# Mutating an antibody Fv against HypA

The starting design was an antibody Fv modelled against the hydrogenase maturation factor HypA from Bacteroidota. It sat across two loops of the target and the edge of a helix.

Target: MKKKHMHELSIAVNIVEIAEEEAKRAGVGEVLEITLEIGSLSGIVREALEFALGEAKKDSVLQNSEIKITEIKAMAKCSSCGNEFEAREVYDPCTKCDNPFSDIISGKDLVVRSIVI

Starting design: VH: EVQLQESGPSLVKPSQTLSLTCSVTGDSLTSRSISWIRKFPGNKLEYMGYITRRGDTNYHPSLKSRISITRDTSKNQHYLQLSSVTTEDTATYYCANSRLSYWGEGTLVTVSA VL: DIVLTQSPATLSVTPGDSVSLSCRASQSISKFLHWYQQKSHESPRLLIKYANKRESGIPSRFSGSGSGTDFTLSINSVETEDFGMYFCQQSFIILYTFGGGTKLEIK

Computed backbone of the complex, before any changes:
């Protein structure tokens, strides 16, 4: 969809800008590798992000970089028993005690995991 | 097709400020990065610096005290200013994209009394 | 600063000859070396990027090789339009630098 496509492009541009800032800080003209993590509850489609990055990285320090993307499962922590479990949806109940109230502790975002210079 | 064109005075007196314009046509995304490079008599090339899509600048340290790179995104124009010029600043000046894969035609600036 | 030293300063050849131009870096720059051609009264033209990747539209008689400190631009069977200056440029550090150039001229 057009809306989702534009979302990933905006994310890709921001990733390039982060890499540019880190390269400037380190005094280097090239980034060797960047590793991204996509949370399962982030709403980001990997293939759309890869396409958007292919366009956004042109004329940048990422132009010749290896880009690694991994997908990670969102995790929640039960507010009652402390059980940590995979959250397939934001409101999944605890898998141990069935409590409907949990906090998503990871996997809701895209994270720039590492940048190798 | 993206085209870059440098313009400005061809003769500048010592101690004055050299001012050049890079006009970008054929690309609605031309507010991205633009670099400035100069070529001295004797074929020596020097990278001067660039301005990013967000307007942040990045200057060669040897020029930091004298150089200013700016832009006007509404006109698709980028500007180079080099203050306190001497005859050693005589060169052909180019604008290019950040990775230097396409260049303007260049403009010769002579600094002479 | 990373110094790029190009040799020879001048190559005099006859069309049809094959030639190699050298660029040596003062420190390792990995594969982050690029080659440009500049003919009289023209702007530089990117030929080879990242040591060995030919830019789109560049004839296959141009090729690049090397990594680290030693790089070569090869022209297989020089044509009359190939005469001019050739420069190398590094992008390993943010302070981009260029070699002093090699002039390819007709013998």
């Amino acid at each position: 969809m057009k809306k989702k496509h534009m979302h990933e492009l905006s994310i890709a541009v921001n990733i390039v800008e982060i890499a540019e800032e880190e390269a400037k800080r380190a005094g280097v003209g090239e980034v060797l590798e960047i590793t991204l993590e996509i949370g399962s509850l982030s709403g980001i489609v990997r293939e759309a992000l890869e396409f958007a990055l292919g366009e956004a990285k042109k004329d940048s320090v990422l132009q010749n970089s290896e880009i690694k993307i991994t997908e990670i499962k969102a995790m929640a922590k039960c507010s009652s028993c402390g059980n940590e479990f995979e959250a397939r949806e934001v409101y999944d109940p605890c898998t141990k005690c069935d409590n409907p109230f949990s906090d998503i502790i990871s996997g809701k975002d895209l994270v720039v995991r590492s940048i190798v210079i | 097709e993206v085209q870059l064109q440098e313009s400005g005075p061809s003769l500048v007196k010592p101690s004055q400020t050299l001012s050049l314009t890079c006009s970008v046509t054929g690309d609605s995304l031309t507010s991205r990065s633009i670099s400035w490079i100069r070529k001295f008599p004797g074929n020596k090339l020097e990278y001067m610096g660039y301005i990013t899509r967000r307007g942040d600048t990045n200057y060669h340290p040897s020029l930091k005290s004298r150089i200013s790179i700016t832009r006007d995104t509404s006109k698709n124009q980028h500007y180079l200013q080099l203050s306190s010029v001497t005859t050693e600043d005589t060169a052909t000046y180019y604008c290019a994209n950040s990775r230097l894969s396409y260049w303007g035609e260049g403009t010769l600036v002579t600094v002479s009394a | 600063d990373i110094v790029l030293t190009q040799s020879p300063a001048t190559l005099s050849v006859t069309p049809g000859d094959s030639v190699s131009l050298s660029c040596r870096a003062s420190q390792s720059i990995s594969k982050f070396l690029h080659w440009y051609q500049q003919k009289s009264h023209e702007s530089p033209r990117l030929l080879i990027k990242y040591a060995n990747k030919r830019e789109s539209g560049i004839p296959s008689r141009f090729s690049g090789s090397g990594s680290g400190t030693d790089f070569t631009l090869s022209i297989n069977s020089v044509e009359t339009e190939d005469f001019g200056m050739y420069f190398c440029q590094q992008s390993f550090i943010i302070l981009y630098t260029f070699g002093g150039g090699t002039k390819l001229e007709i013998k």

All structures and binding outcomes described here came from computation, and none was measured. Binder residues carry the prefix H: (heavy chain) or L: (light chain), while target residues have none. Numbering runs sequentially along each chain rather than following an antibody scheme.

In CDR-H3, H:N97, H:S98 and H:R99 hydrogen-bonded to D59, and H:R99 also reached across to form a salt bridge with E30. L:F32, L:Y50 and L:S91 gathered around that same glutamate. The CDR-L3 backbone paired with G27 and G29, CDR-L2 met Q63 and N64, and CDR-H2 touched the helix at E17 and K24. Each new design was made from, and compared with, the best so far, called the working design.

## Design 1: H:R54S and L:K53Q

In silico, the affinity of the H:R54S, L:K53Q variant was on par with the starting design. Serine gave up the arginine's contact with E17, while glutamine kept the lysine's hydrogen bond to N64. Neither positive charge appeared essential in this setting. The starting design remained the working design.

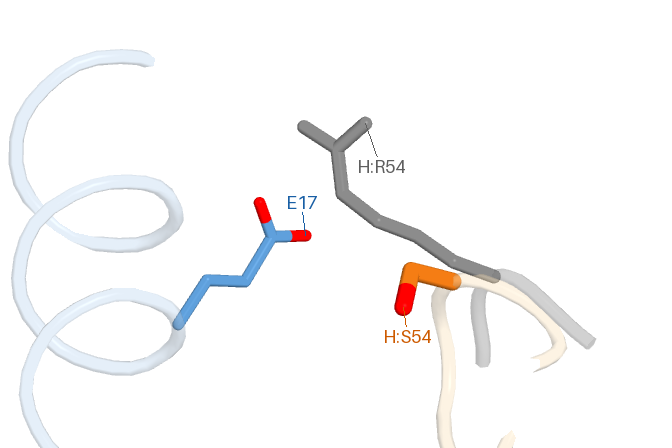
H:R54S beside target E17, with the old side chain in gray, the new one in orange and target residues in blue. Each close-up shows one of several predicted models, with close polar atoms joined by dashes; the discussion ignores those that don't recur across predictions.

## Design 2: H:R99S and L:I93Y

Predicted affinity after H:R99S and L:I93Y was greatly reduced, and the complex could not be modelled reliably. H:R99 had linked both target loops, bonding to E30 and the G29 backbone while resting against D59 and S60. Serine lacks the necessary length and charge. Since L:I93 had only grazed G27, V28 and G29, the lost arginine was the likelier cause. Neither mutation was kept.

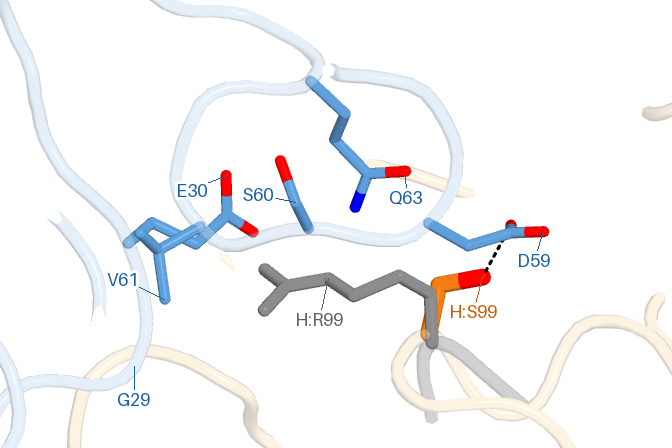
H:R99S among target G29, E30, D59 and S60.

## Design 3: L:S91L and L:I93G

Judged against the working design, L:S91L with L:I93G was predicted to diminish binding sharply. No dependable binding arrangement emerged. Leucine removed the hydroxyl that had hydrogen-bonded to E30, and glycine may have loosened CDR-L3 beside G27 to G29. Either could have mattered, and both were discarded.

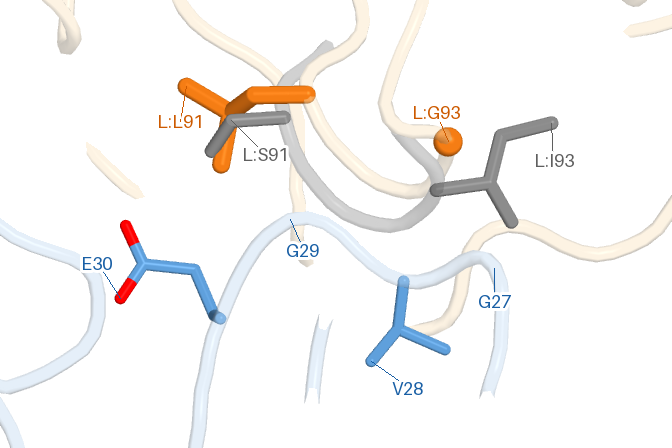
L:S91L and L:I93G beside target G27, V28, G29 and E30.

## Design 4: H:R99S and L:F92R

Binding of the H:R99S, L:F92R variant was computed to be severely impaired, with its placement uncertain. L:F92 had bonded to G29 through its backbone, which arginine could in principle also do. Suspicion again fell on losing the H:R99 bridge between E30 and D59, for which an arginine in CDR-L3 was evidently no substitute. The working design stood.

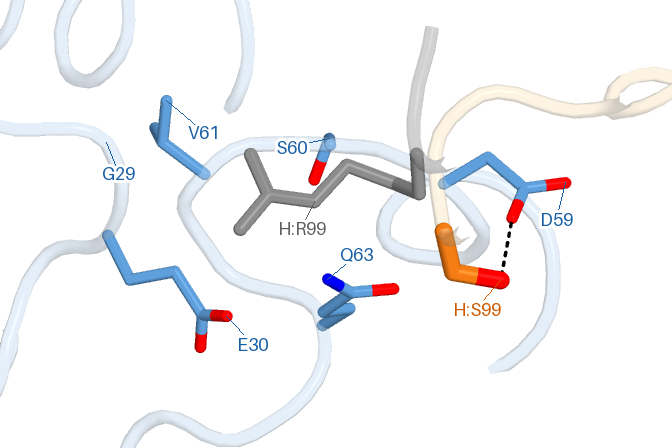
H:R99S with target G29, E30, D59 and Q63.

## Design 5: H:R99Y and L:Y50Q

H:R99Y with L:Y50Q was expected to make binding much weaker, and yielded no trustworthy complex. Tyrosine at H:99 offered bulk but no charge to pair with E30. Glutamine at L:50 removed a ring that had lain against E30 and N64 and hydrogen-bonded to Q63. Both mutations probably disturbed the surroundings of E30, and both were dropped.

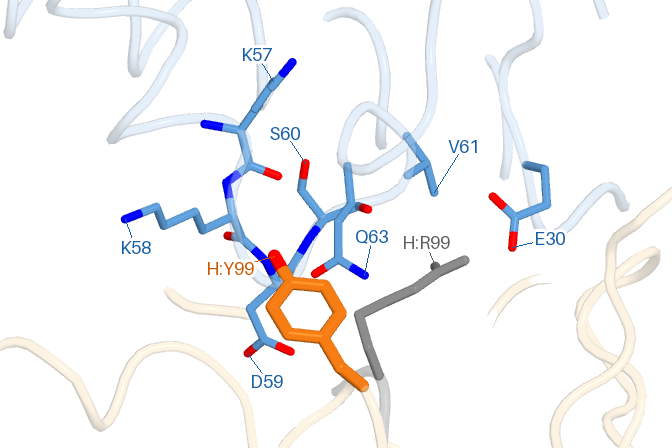
H:R99Y, laid onto the earlier design's pose, near target E30, D59, S60 and Q63.

## Design 6: H:S33D and L:S91E

In silico, the affinity of the H:S33D, L:S91E variant fell far below that of the working design. The Fv found no clear position on the target. H:S33 had lain at the fringe of D59, and L:S91 had bonded to E30, so each mutation put an acid beside an acid. Charge repulsion was a plausible explanation, and neither was retained.

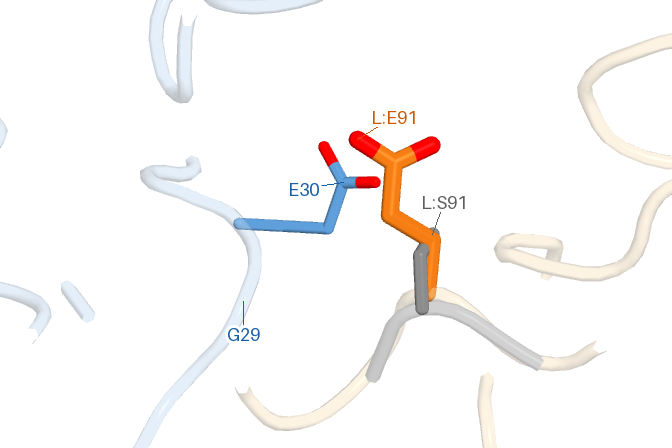
L:S91E, laid onto the earlier design's pose, beside target G29 and E30.

## Design 7: L:F32V and L:S91Y

Modelled affinity after L:F32V and L:S91Y was much lower, and the geometry of the complex was unresolved. Valine shrank the aromatic surface that had covered E30 and L32. Tyrosine retained a hydroxyl at L:91, but on a bulky ring that probably could not reproduce serine's close approach to E30. The working design was unchanged.

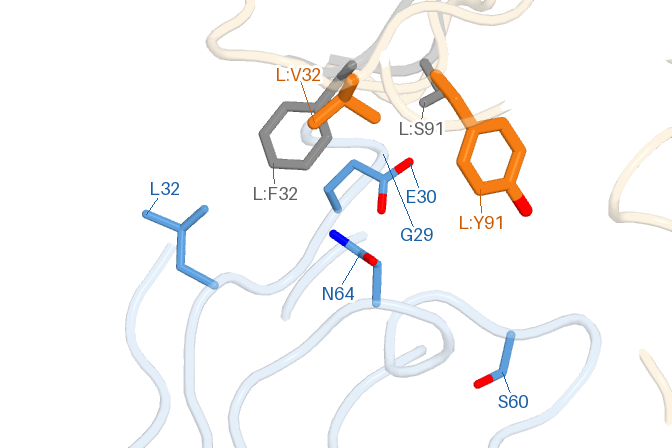
L:S91Y and L:F32V, laid onto the earlier design's pose, near target G29, E30 and L32.

## Design 8: H:S98R and L:I94L

Relative to the working design, H:S98R with L:I94L conferred improved predicted binding. Arginine kept the backbone hydrogen bond to D59, settled against that residue and extended to a new salt bridge with E20. Leucine preserved the contacts with K24 and G27 and spread onto V28 and G29. Both the charge pairing and the broader packing could have helped.

Elsewhere, H:R53 gained a hydrogen bond to the A56 backbone, while H:D56 came close to the like-charged E21. L:Y50 lost its packing with E30, and L:K53 its bond to N64. Design 8 became the working design.

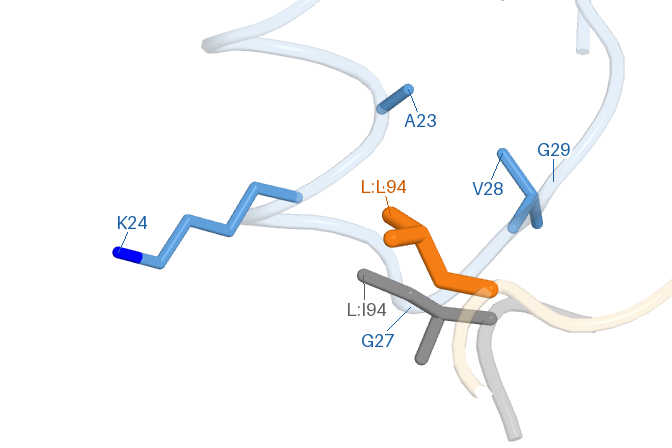
L:I94L against target K24, G27, V28 and G29.

## Design 9: H:S33A and L:F92K

Binding of the H:S33A, L:F92K variant was predicted to be improved. Alanine, like serine, only brushed D59, and lysine kept the backbone hydrogen bond to G29, while L:L94 drew away from K24. These contacts did not explain the gain, although a positive charge near E30 may have been favorable. Both mutations were carried into the new working design.

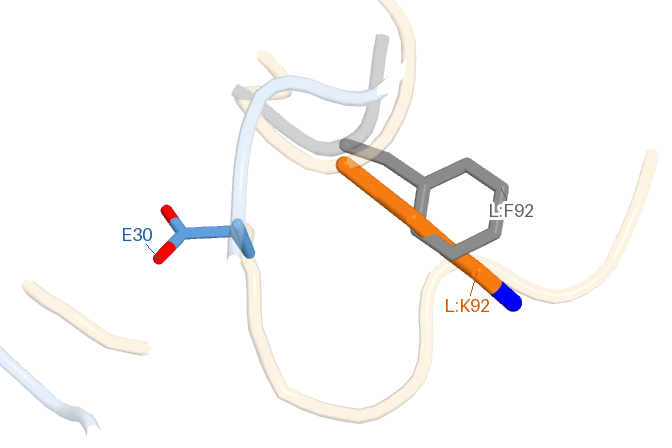
L:F92K near target E30.

## Design 10: H:R98G and H:R99L

There was reason to expect far weaker binding from H:R98G with H:R99L. No convincing complex was obtained. The arginines had paired with E20 and E30, respectively, and both had lain against D59. Removing them stripped CDR-H3 of its positive charge opposite an acidic surface, a likely cause of the decline. Design 9 remained the working design.

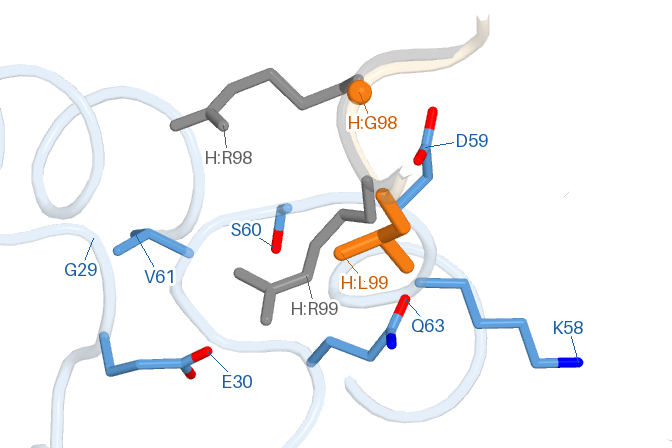
H:R99L and H:R98G, laid onto the earlier design's pose, near target E30, D59 and V61.

## Design 11: H:N97H and L:S91N

In silico, the affinity of the H:N97H, L:S91N variant declined steeply. Asparagine at L:91 still hydrogen-bonded to E30, but histidine at H:97 lost its hold on D59. H:R98 and H:R99 also lost their backbone bonds to that aspartate. New salt bridges from H:R32 to D59 and H:R54 to E17, and a bond from H:R53 to the E55 backbone, did not compensate. This suggested that the close fit of CDR-H3 around D59 mattered more than additional charge pairs. The mutations were set aside.

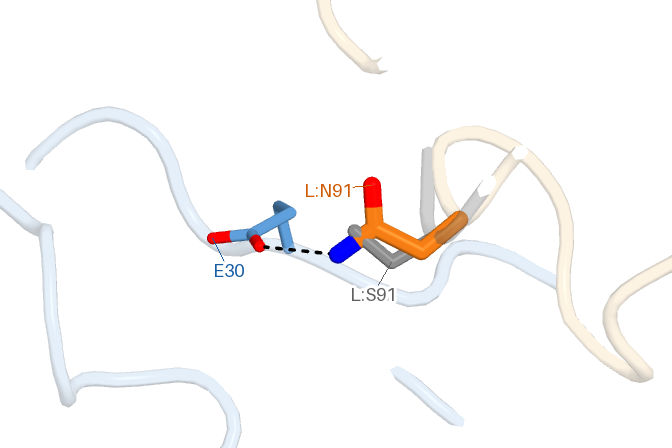
L:S91N beside target E30.

## Design 12: H:R32N and L:I93Y

Computed affinity after H:R32N and L:I93Y was improved. Neither residue at H:32 made lasting contact with the target. Tyrosine at L:93 lay against V28, which isoleucine had only skimmed, and this added nonpolar contact may have contributed. Its acceptability here also pointed to H:R99S as the problem in design 2. Design 12 became the working design.

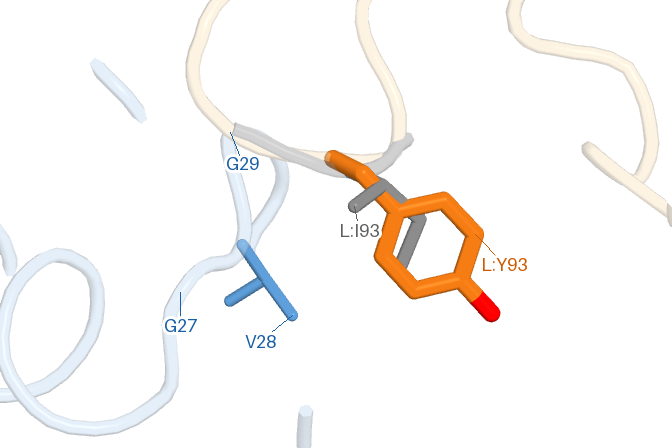
L:I93Y beside target G27, V28 and G29.

## Design 13: H:L29E and H:Y50F

Compared with the working design, H:L29E with H:Y50F greatly diminished predicted binding. Only faint contacts disappeared, those of H:L29 with L9, V13 and E55 and of H:Y50 with K24. Such small losses hardly accounted for the outcome. A charge replacing leucine might have unsettled CDR-H1 itself. Neither mutation was adopted.

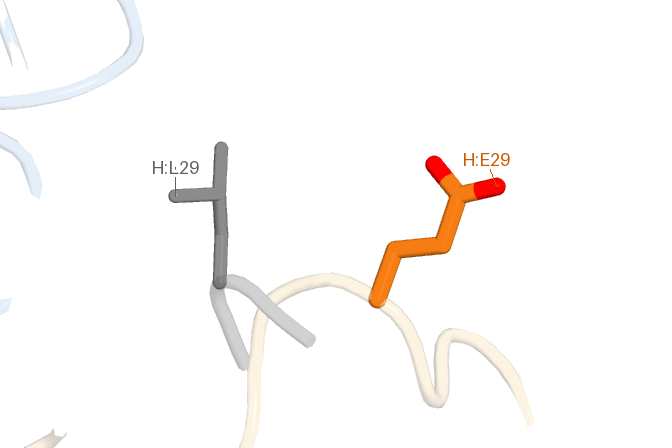
H:L29E, with the old binder laid onto the new pose and no target residue close enough to be drawn.

## Design 14: H:R53K and L:Y93F

Binding of the H:R53K, L:Y93F variant was modelled as impaired. Arginine's branched tip had hydrogen-bonded to the backbones of A56 and K58, whereas lysine reached only K58. Phenylalanine lost the tyrosine's firm contact with V28. L:L94 returned to K24, but L:Y50 lost its bond to Q63, and H:R54 lost the links to N14 and E21 that it had acquired in the working design. Conserving charge and aromatic character was apparently not enough, and design 12 was retained.

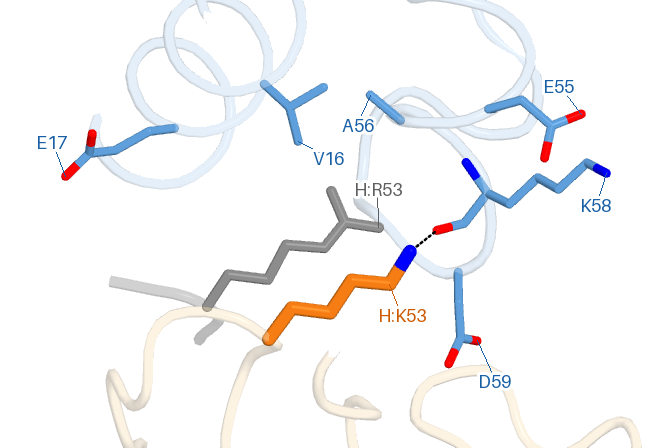
H:R53K near target E17, A56 and K58.

## Design 15: L:F32Y and L:L94M

L:F32Y with L:L94M was expected to make binding neither stronger nor weaker. Tyrosine covered E30 and L32 as phenylalanine had. Methionine kept the backbone bond to G27 and the packing against V28 and G29, though it no longer pressed against G27. Both positions seemed to tolerate similar side chains, but the working design stayed as it was.

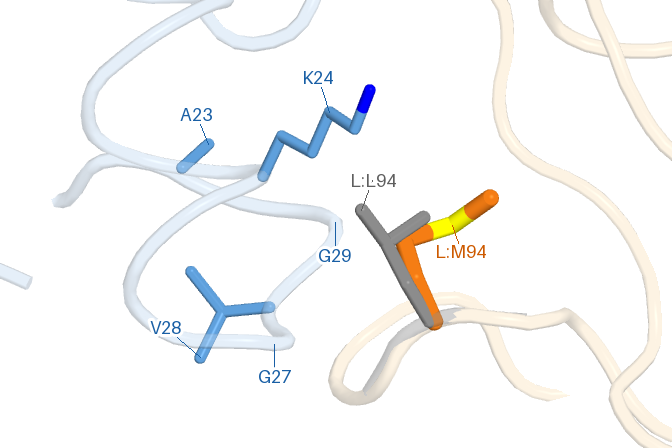
L:L94M beside target G27, V28 and G29.

## Design 16: H:D56Y and H:R98P

In silico, the H:D56Y, H:R98P variant lost much of its affinity, and its position on the target was indeterminate. In the working design, H:D56 paired with K24 and H:R98 with E20, and neither replacement could form a salt bridge. Proline also lacks a backbone NH and may have distorted CDR-H3 at D59. Both mutations were rejected.

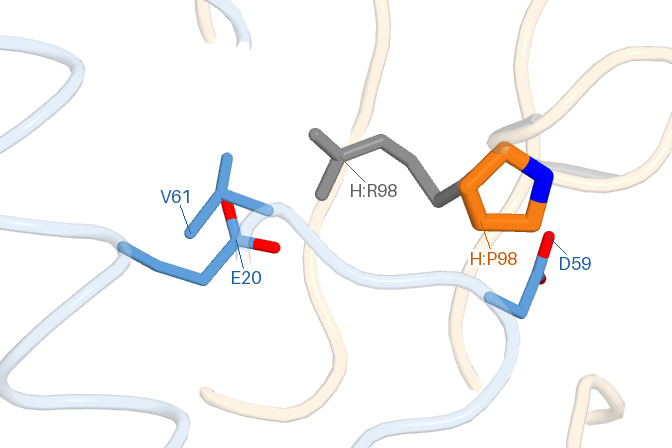
H:R98P, laid onto the earlier design's pose, near target E20, D59 and V61.

## Design 17: H:T57I and H:R98M

Predicted affinity after H:T57I and H:R98M was greatly reduced. Isoleucine kept the backbone bond to K24, and methionine kept the contacts with D59, but the salt bridge to E20 vanished. The Fv shifted, separating H:R54 from N14, H:N58 from K24 and H:R99 from Q63. The charge at H:98 may have helped fix the orientation, although H:T57I could have contributed to the shift. Design 12 remained the working design.

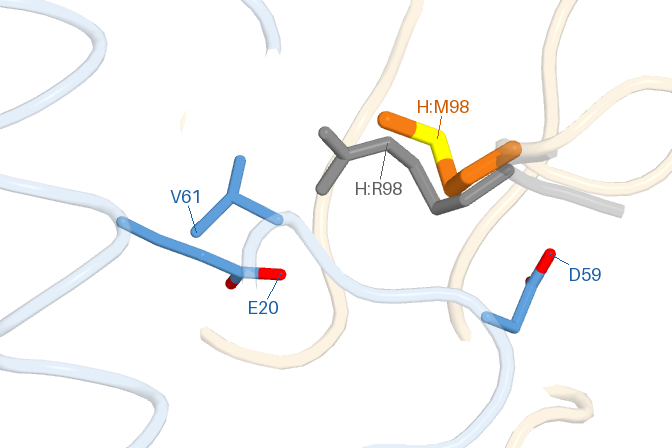
H:R98M among target E20, D59 and V61.

## Design 18: H:T52S and H:R53E

Against the working design, H:T52S with H:R53E was computed to diminish binding severely. Serine lost the threonine's slight contact with E17 and E20. Glutamate could not donate arginine's hydrogen bonds to the A56 and K58 backbones, and was probably repelled by the acidic surroundings. H:R54 also left N14 and H:N58 left K24, although L:L94 regained contact there. Neither mutation was kept.

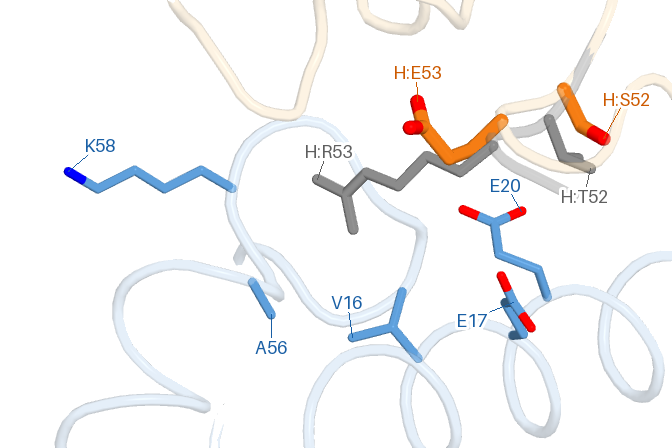
H:R53E and H:T52S near target E17, E20, A56 and K58.

## The final design

Design 12 was the best overall, with a confidently modelled interface and much stronger predicted binding than the start. It carried H:R32N, H:S33A, H:S98R, L:F92K, L:I93Y and L:I94L.

Final design: VH: EVQLQESGPSLVKPSQTLSLTCSVTGDSLTSNAISWIRKFPGNKLEYMGYITRRGDTNYHPSLKSRISITRDTSKNQHYLQLSSVTTEDTATYYCANRRLSYWGEGTLVTVSA VL: DIVLTQSPATLSVTPGDSVSLSCRASQSISKFLHWYQQKSHESPRLLIKYANKRESGIPSRFSGSGSGTDFTLSINSVETEDFGMYFCQQSKYLLYTFGGGTKLEIK

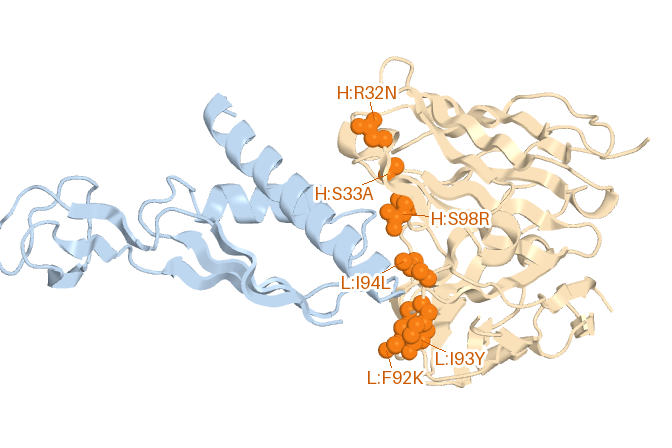
The final complex, with the target in pale blue, the binder in pale orange and side chains that differ from the start as orange spheres.

## What HypA wanted from a binder

Because mutations came in pairs, individual roles remained inferences. The predictions favored a positively charged CDR-H3 fitted closely around D59, with asparagine at H:97, arginine at H:98 reaching E20 and arginine at H:99 reaching E30. Around E30, they favored a small hydroxyl at L:91 and aromatic rings at L:32 and L:50.

Along G27 to G29, the preferred CDR-L3 combined backbone hydrogen bonds with lysine at L:92, tyrosine at L:93 and leucine or methionine at L:94. In CDR-H2, the models favored arginine at H:53 for the A56 and K58 backbones, and the best design paired an acid at H:56 with K24.

The changes to avoid, by these predictions, were removing either CDR-H3 arginine, enlarging L:S91, disturbing the fit around D59, and introducing acids at H:29, H:33, H:53 or L:91.